# Side-chain choices in a minibinder for a matrixin

The surface that this minibinder covers on its target, a matrixin from Actinomycetes, includes an exposed strand, a histidine-bearing helix and the loops around them. It offers backbone groups for hydrogen bonding alongside aromatic, polar and charged side chains.

Target sequence: MIRRSVLRGVAIGAVGLLAVGATQQSASATYYDGGLSTLSFSVRPVSINDVWIGYLDTARGYWNATSAGTHITRSSTSKNSYTAGRWNYSWGGRYTPTGSGSSRTFRVEVNVQYLEARAGSSLKTWILSTSTHELGHALKLADNPSTTKASLMKYDRDPAKIYKPQSYDISEVVKYS

Starting binder, 63 residues: MKLTKEELEKYGLVEEDFPGLSGKRTYQFWKEATPEQIKAFNEKLKKYKKENPDDETLLVMTI

Predicted complex (target, then binder):
Amino acid sequence: MIRRSVLRGVAIGAVGLLAVGATQQSASATYYDGGLSTLSFSVRPVSINDVWIGYLDTARGYWNATSAGTHITRSSTSKNSYTAGRWNYSWGGRYTPTGSGSSRTFRVEVNVQYLEARAGSSLKTWILSTSTHELGHALKLADNPSTTKASLMKYDRDPAKIYKPQSYDISEVVKYS
Amino acid sequence: MKLTKEELEKYGLVEEDFPGLSGKRTYQFWKEATPEQIKAFNEKLKKYKKENPDDETLLVMTI
Repeated sequence: MIRRSVLRGVAIGAVGLLAVGATQQSASATYYDGGLSTLSFSVRPVSINDVWIGYLDTARGYWNATSAGTHITRSSTSKNSYTAGRWNYSWGGRYTPTGSGSSRTFRVEVNVQYLEARAGSSLKTWILSTSTHELGHALKLADNPSTTKASLMKYDRDPAKIYKPQSYDISEVVKYS
Repeated sequence: MKLTKEELEKYGLVEEDFPGLSGKRTYQFWKEATPEQIKAFNEKLKKYKKENPDDETLLVMTI
């Protein structure tokens, strides 16, 4: 039977592996459940001097200048807070949500001790990078997205170089808004 | 939400006591948590909070 070669046409079964080509793209969703229900909110400077209030104003300005549509203001009566201090912790910035839904508030803490130990001559840009990053959590951005694009939210970003929202971050804020 | 040791390892989490958060269950990601672990836990927590709206579990973000 010369037609045994017809059985070798079963290599067509390899075409069934095209369903493997539907393997999902694990481009990380950066969604964070601890963010606010709005892109328009205020922040109260807490126990910080005018230089640090300037850092807060600069960081919120970086977000507000983007096409994300944020309106982050400063208010002495806001329930959302921004502070800086010196703590012997293993983090440079911390975002803590409280409550839920439209009652959600947050606290941002910038750890100067941590940043001073690492930033060298770039301390100001590290403070701005950290502050802008922490405000990103209020906008529903999680840490450490797997994207190959530049992102303010990555663990491995260089804070001296990335201290403003990147196009990836902006599109993710819009996506979750 | 109470997580077992196995669940903490699965999601790249640690449970922390934080000043001012006493009595609230608080988690943060270990510094080497993968994007997939972070995504998975945020989705899990979102679903859990819908089902348990009075739960005060906190996911704190640190850098």

Every gain, loss and unchanged result described here is a computed estimate, as is every structure, and none has been measured. Each candidate is made from and compared with the best design so far, called the parent.

## Candidate 1

What happens when the binder takes K to V at position 31, in a loop, and E to Q at position 36, in helix 2?

The pair is predicted to be damaging and is dropped. Each substitution removes a charge, but neither the starting binder nor this candidate can be placed reliably on the target, so contacts offer no explanation.

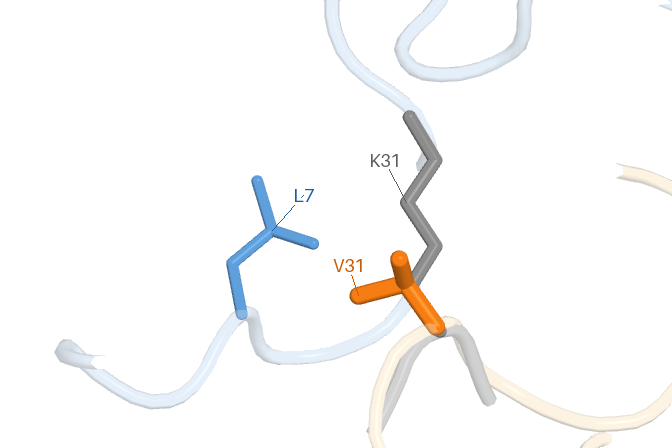
K to V at position 31 near target L7, with the old binder laid onto the new pose, the old side chain gray, the new one orange and the target's residues blue. Throughout, dashed lines are the polar contacts of just the one model drawn; some don't hold up in repeat predictions, and the text doesn't count them.

## Candidate 2

How does V to T at position 60, in strand 3, fare?

It is predicted to be damaging, and the parent keeps valine. Threonine has a similar branched shape, with a hydroxyl replacing a methyl group. With both poses uncertain, the cause remains unclear.

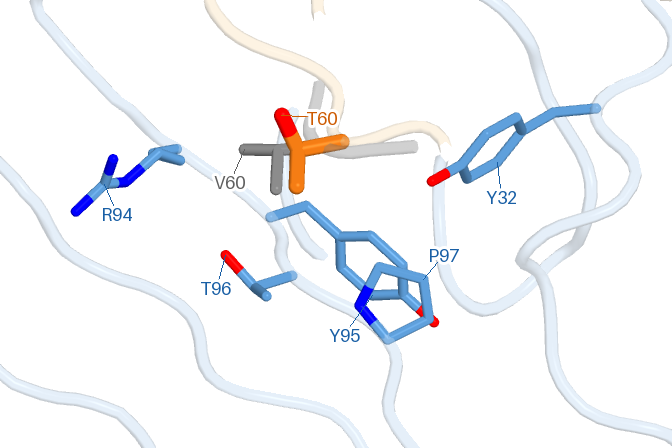
V to T at position 60, with target Y32 and R94 through P97.

## Candidate 3

What follows from W to Y at position 30, in a loop, plus K to L at position 39, in helix 2?

This combination is predicted to be advantageous and becomes the parent. The binder now has a well-defined pose, in which its Y30 grazes target Y155 and its L39 rests against target A29. A nonpolar leucine plausibly suits alanine's methyl group, but this comparison cannot assign the gain to either substitution.

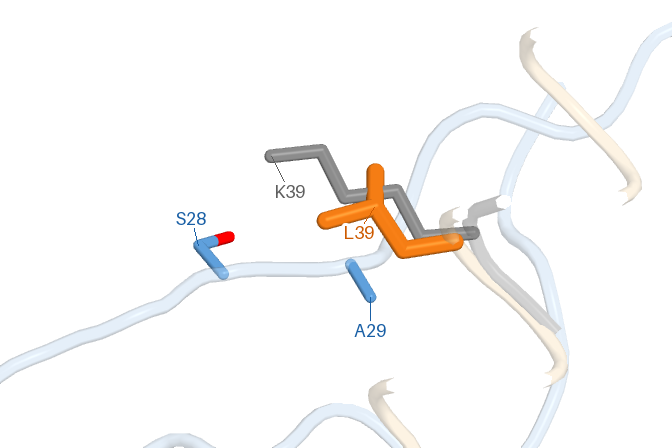
K to L at position 39, beside target S28 and A29.

## Candidate 4

What is the effect of P to T at position 35, in helix 2?

The substitution is predicted to be severely damaging, so proline stays. In the parent, P35 nestles against target N144, P145 and S146, whereas the threonine version has no dependable placement. Proline's rigid ring may both fit this target loop and shape the beginning of the binder's helix.

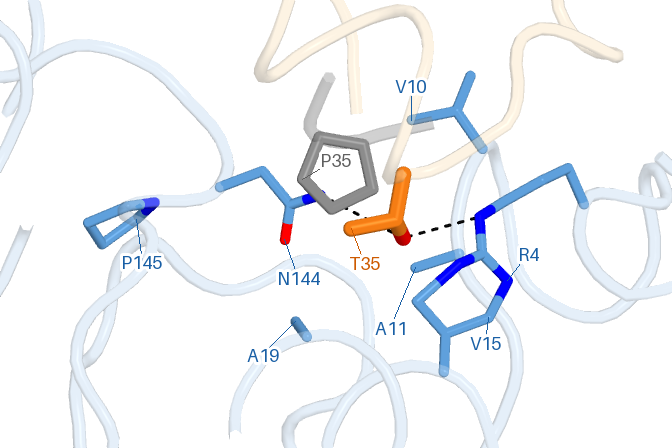
P to T at position 35, with target residues including R4, V10, N144 and P145.

## Candidate 5

How does the binder respond to E to F at position 16, in a loop?

This change is predicted to be highly damaging and is discarded. Binder E16 forms a salt bridge with target R94, which an uncharged phenylalanine cannot do. The pose becomes uncertain, suggesting that the charge pairing helps position the binder.

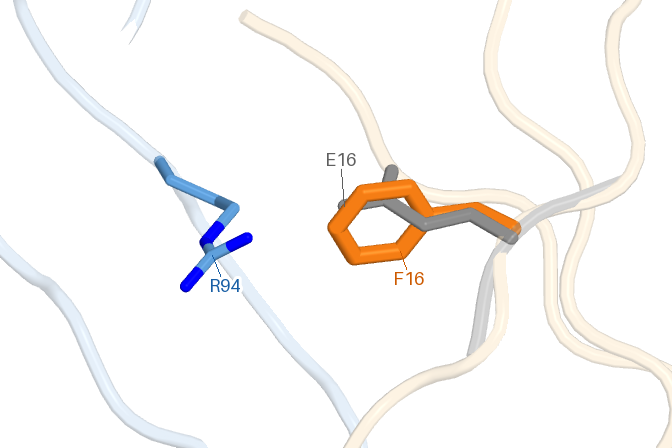
E to F at position 16, with target R94.

## Candidate 6

What comes of L to P at position 21, in a loop, with I to E at position 38, in helix 2?

Together they are predicted to be severely damaging, and neither is kept. The parent's L21 brushes target T96, P97 and T98, while its I38 lies against target D143 and Y155. The candidate has no clear pose. Glutamate may be repelled by target D143, and proline may distort the binder's loop, but these effects cannot be separated.

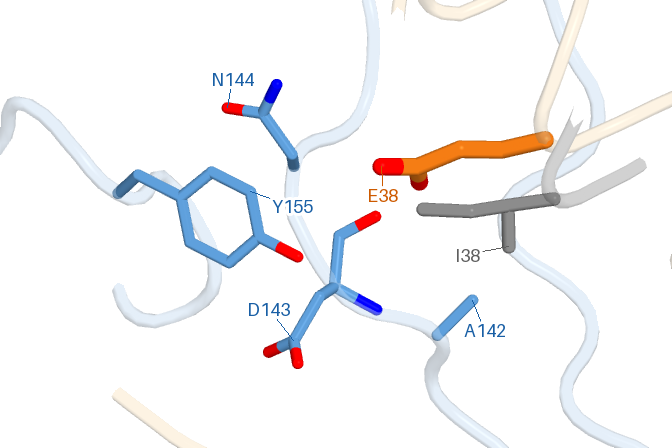
I to E at position 38, with target A142, D143, N144 and Y155.

## Candidate 7

How do L to M at position 45, in helix 2, and L to I at position 59, in strand 3, compare with the parent?

They are predicted to be damaging, so both leucines remain. Binder L45 has no consistent target partner, but L59 leans on target Y32 and hydrogen bonds to it through the binder's backbone. The candidate's placement is unreliable. Isoleucine branches closer to the backbone and might disturb that fit, although methionine could also contribute.

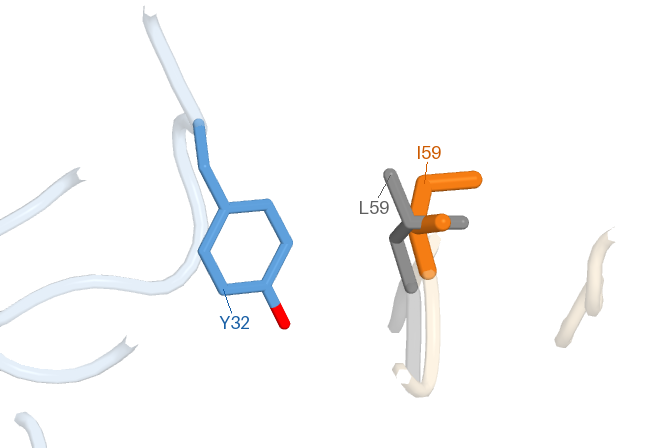
L to I at position 59, with target Y32.

## Candidate 8

What if P to T at position 35 accompanies I to S at position 63, at the end of strand 3?

The result is predicted to be damaging, and the parent stands. Its I63 makes backbone hydrogen bonds with target G92 and G93 and fits against target G93, H133 and Y155. A small, polar serine would probably fill that space poorly. However, the candidate has no trustworthy pose, and T35 alone gives a larger drop, so serine cannot be blamed.

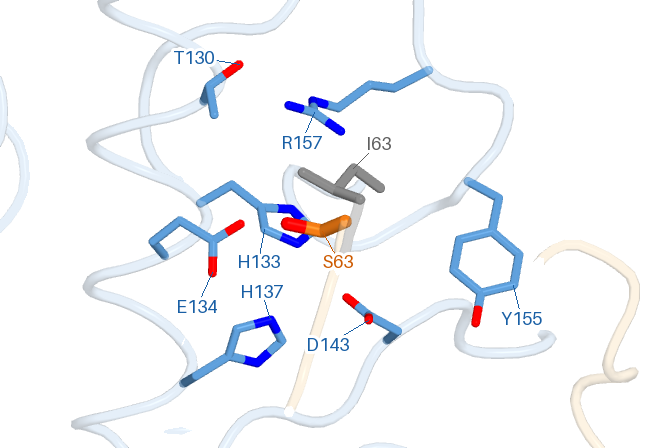
I to S at position 63, with the variant laid onto the earlier design's pose among target residues including H133, E134, H137 and Y155.

## Candidate 9

What does L to I at position 58, in strand 3, do?

It is predicted to be advantageous and is carried forward. Binder L58 only skims target P97, whereas I58 sits against it. Because the side chains are isomers, the gain probably comes from shape, with isoleucine fitting the proline ring better or favoring the extended strand.

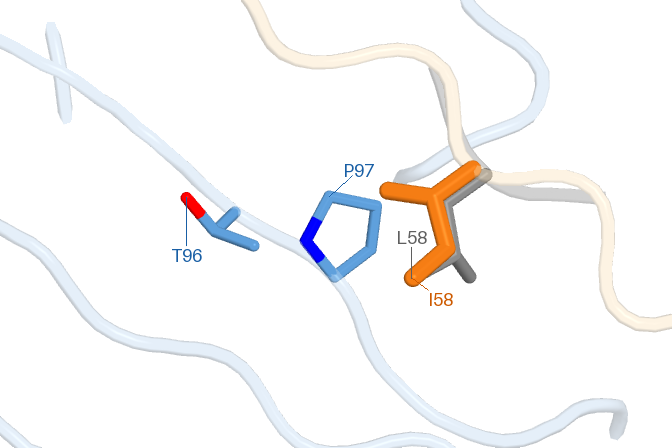
L to I at position 58, beside target T96 and P97.

## Candidate 10

Where does K to G at position 49, in helix 2, leave the design?

The substitution is predicted to be tolerated, with essentially no change, and the parent retains lysine. Binder K49 forms a salt bridge with target D33 but also lies near the positive charge of target R104. Glycine makes no lasting contact, so the lost attraction and the relieved repulsion may cancel.

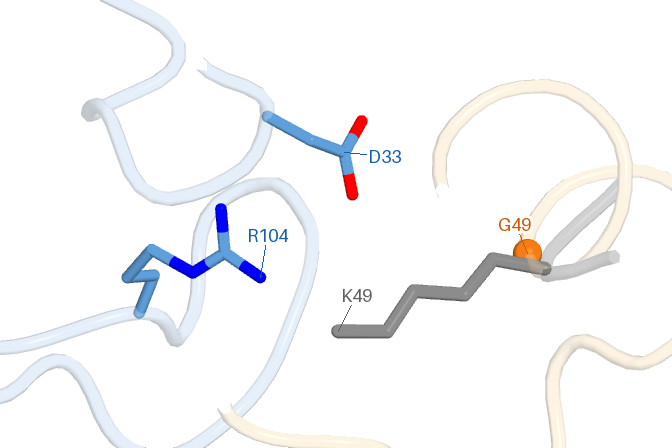
K to G at position 49, with target D33 and R104.

## Candidate 11

What results from F to I at position 18, in a loop, combined with V to T at position 60?

The pair is predicted to be strongly advantageous, and both enter the parent. Before and after, binder position 18 touches target R94, and position 60 touches target R94 and T96, so the contacts alone do not explain the gain. Isoleucine may fit the arginine's hydrocarbon stem better, and threonine may suit these polar neighbors. Since T60 alone is unfavorable in candidate 2, either I18 drives the gain or threonine's effect depends on the surrounding sequence.

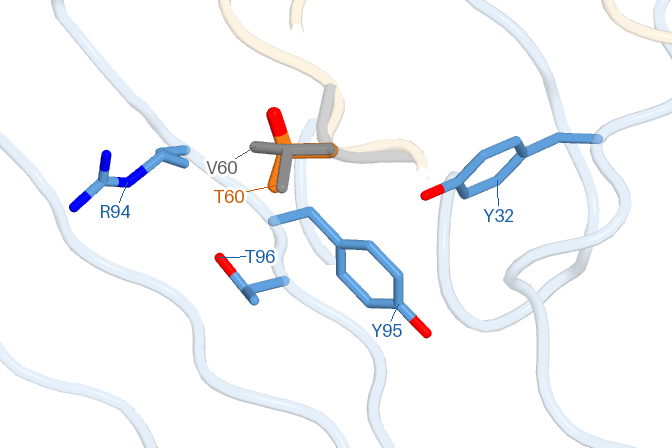
V to T at position 60, with target Y32, R94, Y95 and T96.

## Candidate 12

How does the design fare with F to A at position 29, in strand 2, and N to L at position 42, in helix 2?

This candidate is predicted to be severely damaging and is set aside. Binder N42 hydrogen bonds to the backbone of target Y31 and rests on target Y32. Leucine's side chain cannot make that bond and only brushes target Y31, Y32 and A142. Binder K46 also loses contact with target Y31.

New backbone hydrogen bonds, from binder Y30 to target Y155 and binder T62 to target D143, apparently fail to compensate. Position 29 grazes target Y155 either way, though removing its ring could weaken the binder's fold.

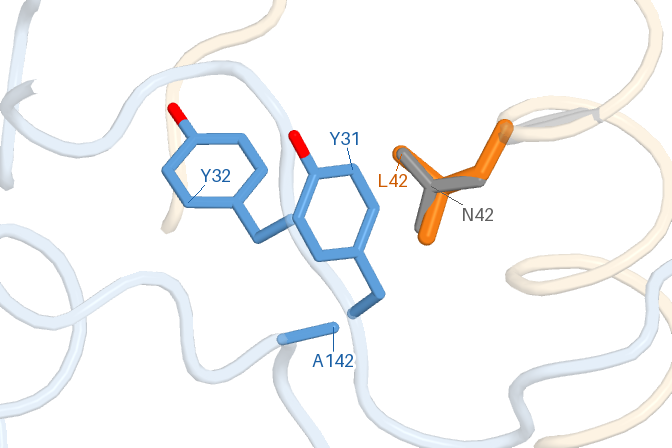
N to L at position 42, with the old binder laid onto the new pose near target Y31, Y32 and A142.

## Candidate 13

What happens with P to E at position 35 and I to E at position 38, both in helix 2?

These substitutions are predicted to be highly damaging and are not retained. The parent's close fit against target D143 through S146 and Y155 gives way to an uncertain pose. As in candidates 4 and 6, losing nonpolar packing is a plausible cause, perhaps compounded by negative charge near target D143.

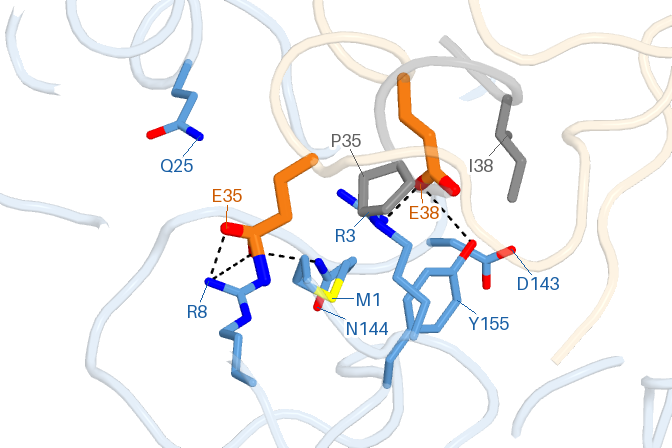
P to E at position 35 and I to E at position 38, with target residues including D143, N144 and Y155.

## Candidate 14

What is the effect of L to K at position 39, which restores the starting residue?

The reversal is predicted to be tolerated, making little difference, and the parent keeps L39. Both side chains lie against target A29, lysine presumably through its hydrocarbon stem. This hints that binder Y30 matters more in candidate 3, although the parent has changed since then.

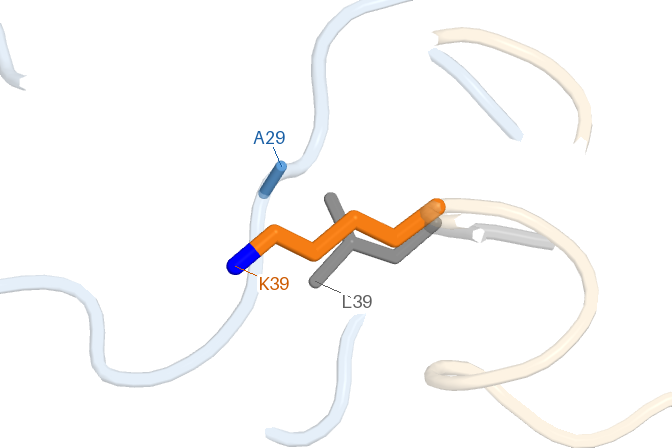
L to K at position 39, beside target A29.

## Candidate 15

What follows when P to T at position 35 joins M to L at position 61, in strand 3?

The combination is predicted to be severely damaging, leaving the parent in place. Binder M61 lies among target Y32, H137, A142 and D143, and its backbone pairs with that of target Y95. The candidate cannot be positioned with confidence. Branched leucine might fit less well than flexible methionine, but losing binder P35 could account for the whole drop.

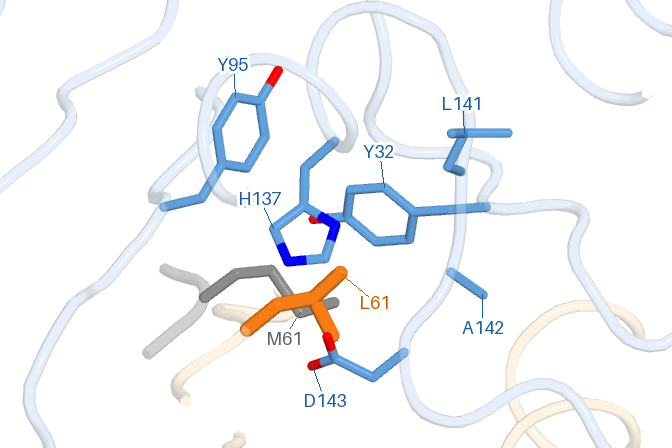
M to L at position 61, with target Y32, Y95, H137, L141, A142 and D143.

## Candidate 16

How do T to I at position 60 and M to E at position 61, neighbors in strand 3, fare?

They are predicted to be strongly damaging, and neither is adopted. Binder I60 still touches target R94 and T96. Binder E61 keeps the backbone pairing with target Y95 and the packing against target Y32 and H137, but loses it at A142 and D143, and brings a like charge near that aspartate.

Elsewhere, binder L45 gains contact with target D33, while binder E16 loses its salt bridge to target R94. Repulsion and the missing bridge are plausible causes, though neither substitution is tested alone.

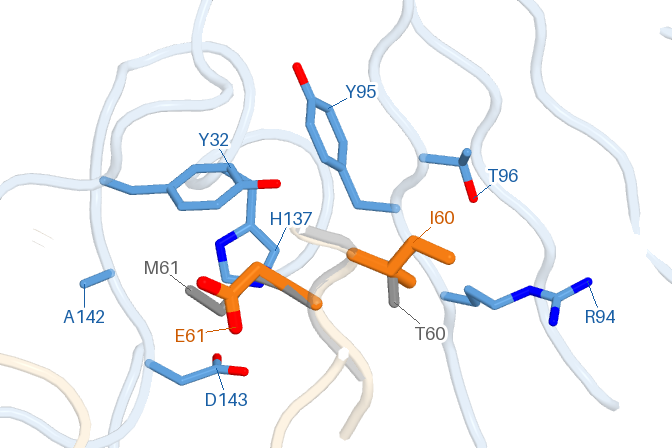
T to I at position 60 and M to E at position 61, with target residues including R94, T96, H137 and D143.

## Candidate 17

What comes of L to K at position 39 together with K to A at position 46, both in helix 2?

The pair is predicted to be tolerated, performing about as well as the parent without replacing it. Position 39 stays against target A29, while position 46 trades contact with target Y31 for target D33. The long lysine at position 46 therefore seems dispensable.

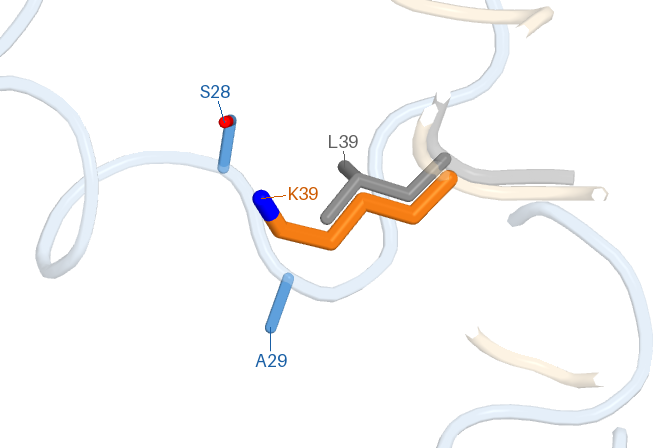
L to K at position 39, with target S28 and A29.

## The binder and its target

Candidate 11 is the best design overall, with a large predicted advantage over the start and a confidently modelled interface. It carries F to I at position 18, W to Y at position 30, K to L at position 39, L to I at position 58 and V to T at position 60.

Final sequence: MKLTKEELEKYGLVEEDIPGLSGKRTYQFYKEATPEQILAFNEKLKKYKKENPDDETILTMTI

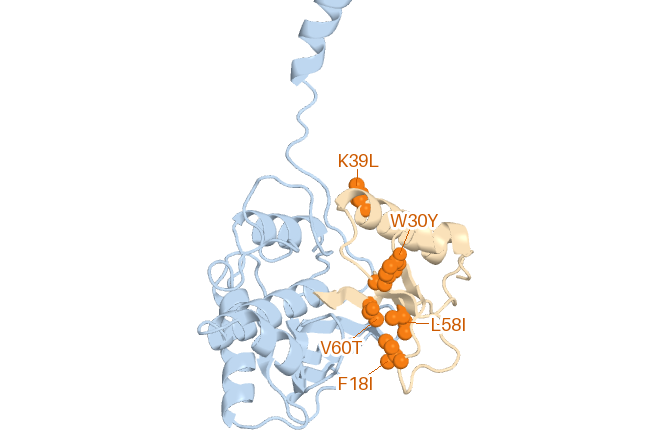
The whole final complex, with the target pale blue, the binder pale orange and the side chains that differ from the start as orange spheres.

The predictions favor a binder strand that pairs with the target's backbone through M61 and I63, placing their nonpolar side chains against target H137 and H133, respectively. Along that strand, they favor isoleucine at position 58 against target P97 and leucine at position 59 against target Y32. Around target R94, they favor an acidic residue at binder position 16, with I18 and T60 as a pair.

In helix 2, the favored residues are a rigid proline at position 35, a nonpolar isoleucine at position 38 and a hydrogen-bonding asparagine at position 42. Binder positions 39, 46 and 49 appear more forgiving. Single substitutions support E16, P35 and I58 directly, while the other preferences rest on modelled contacts and combined changes.

On these predictions, a design should avoid replacing P35, breaking the salt bridge to target R94, removing the polar side chain at position 42 or placing negative charge at position 38 or 61, beside target D143.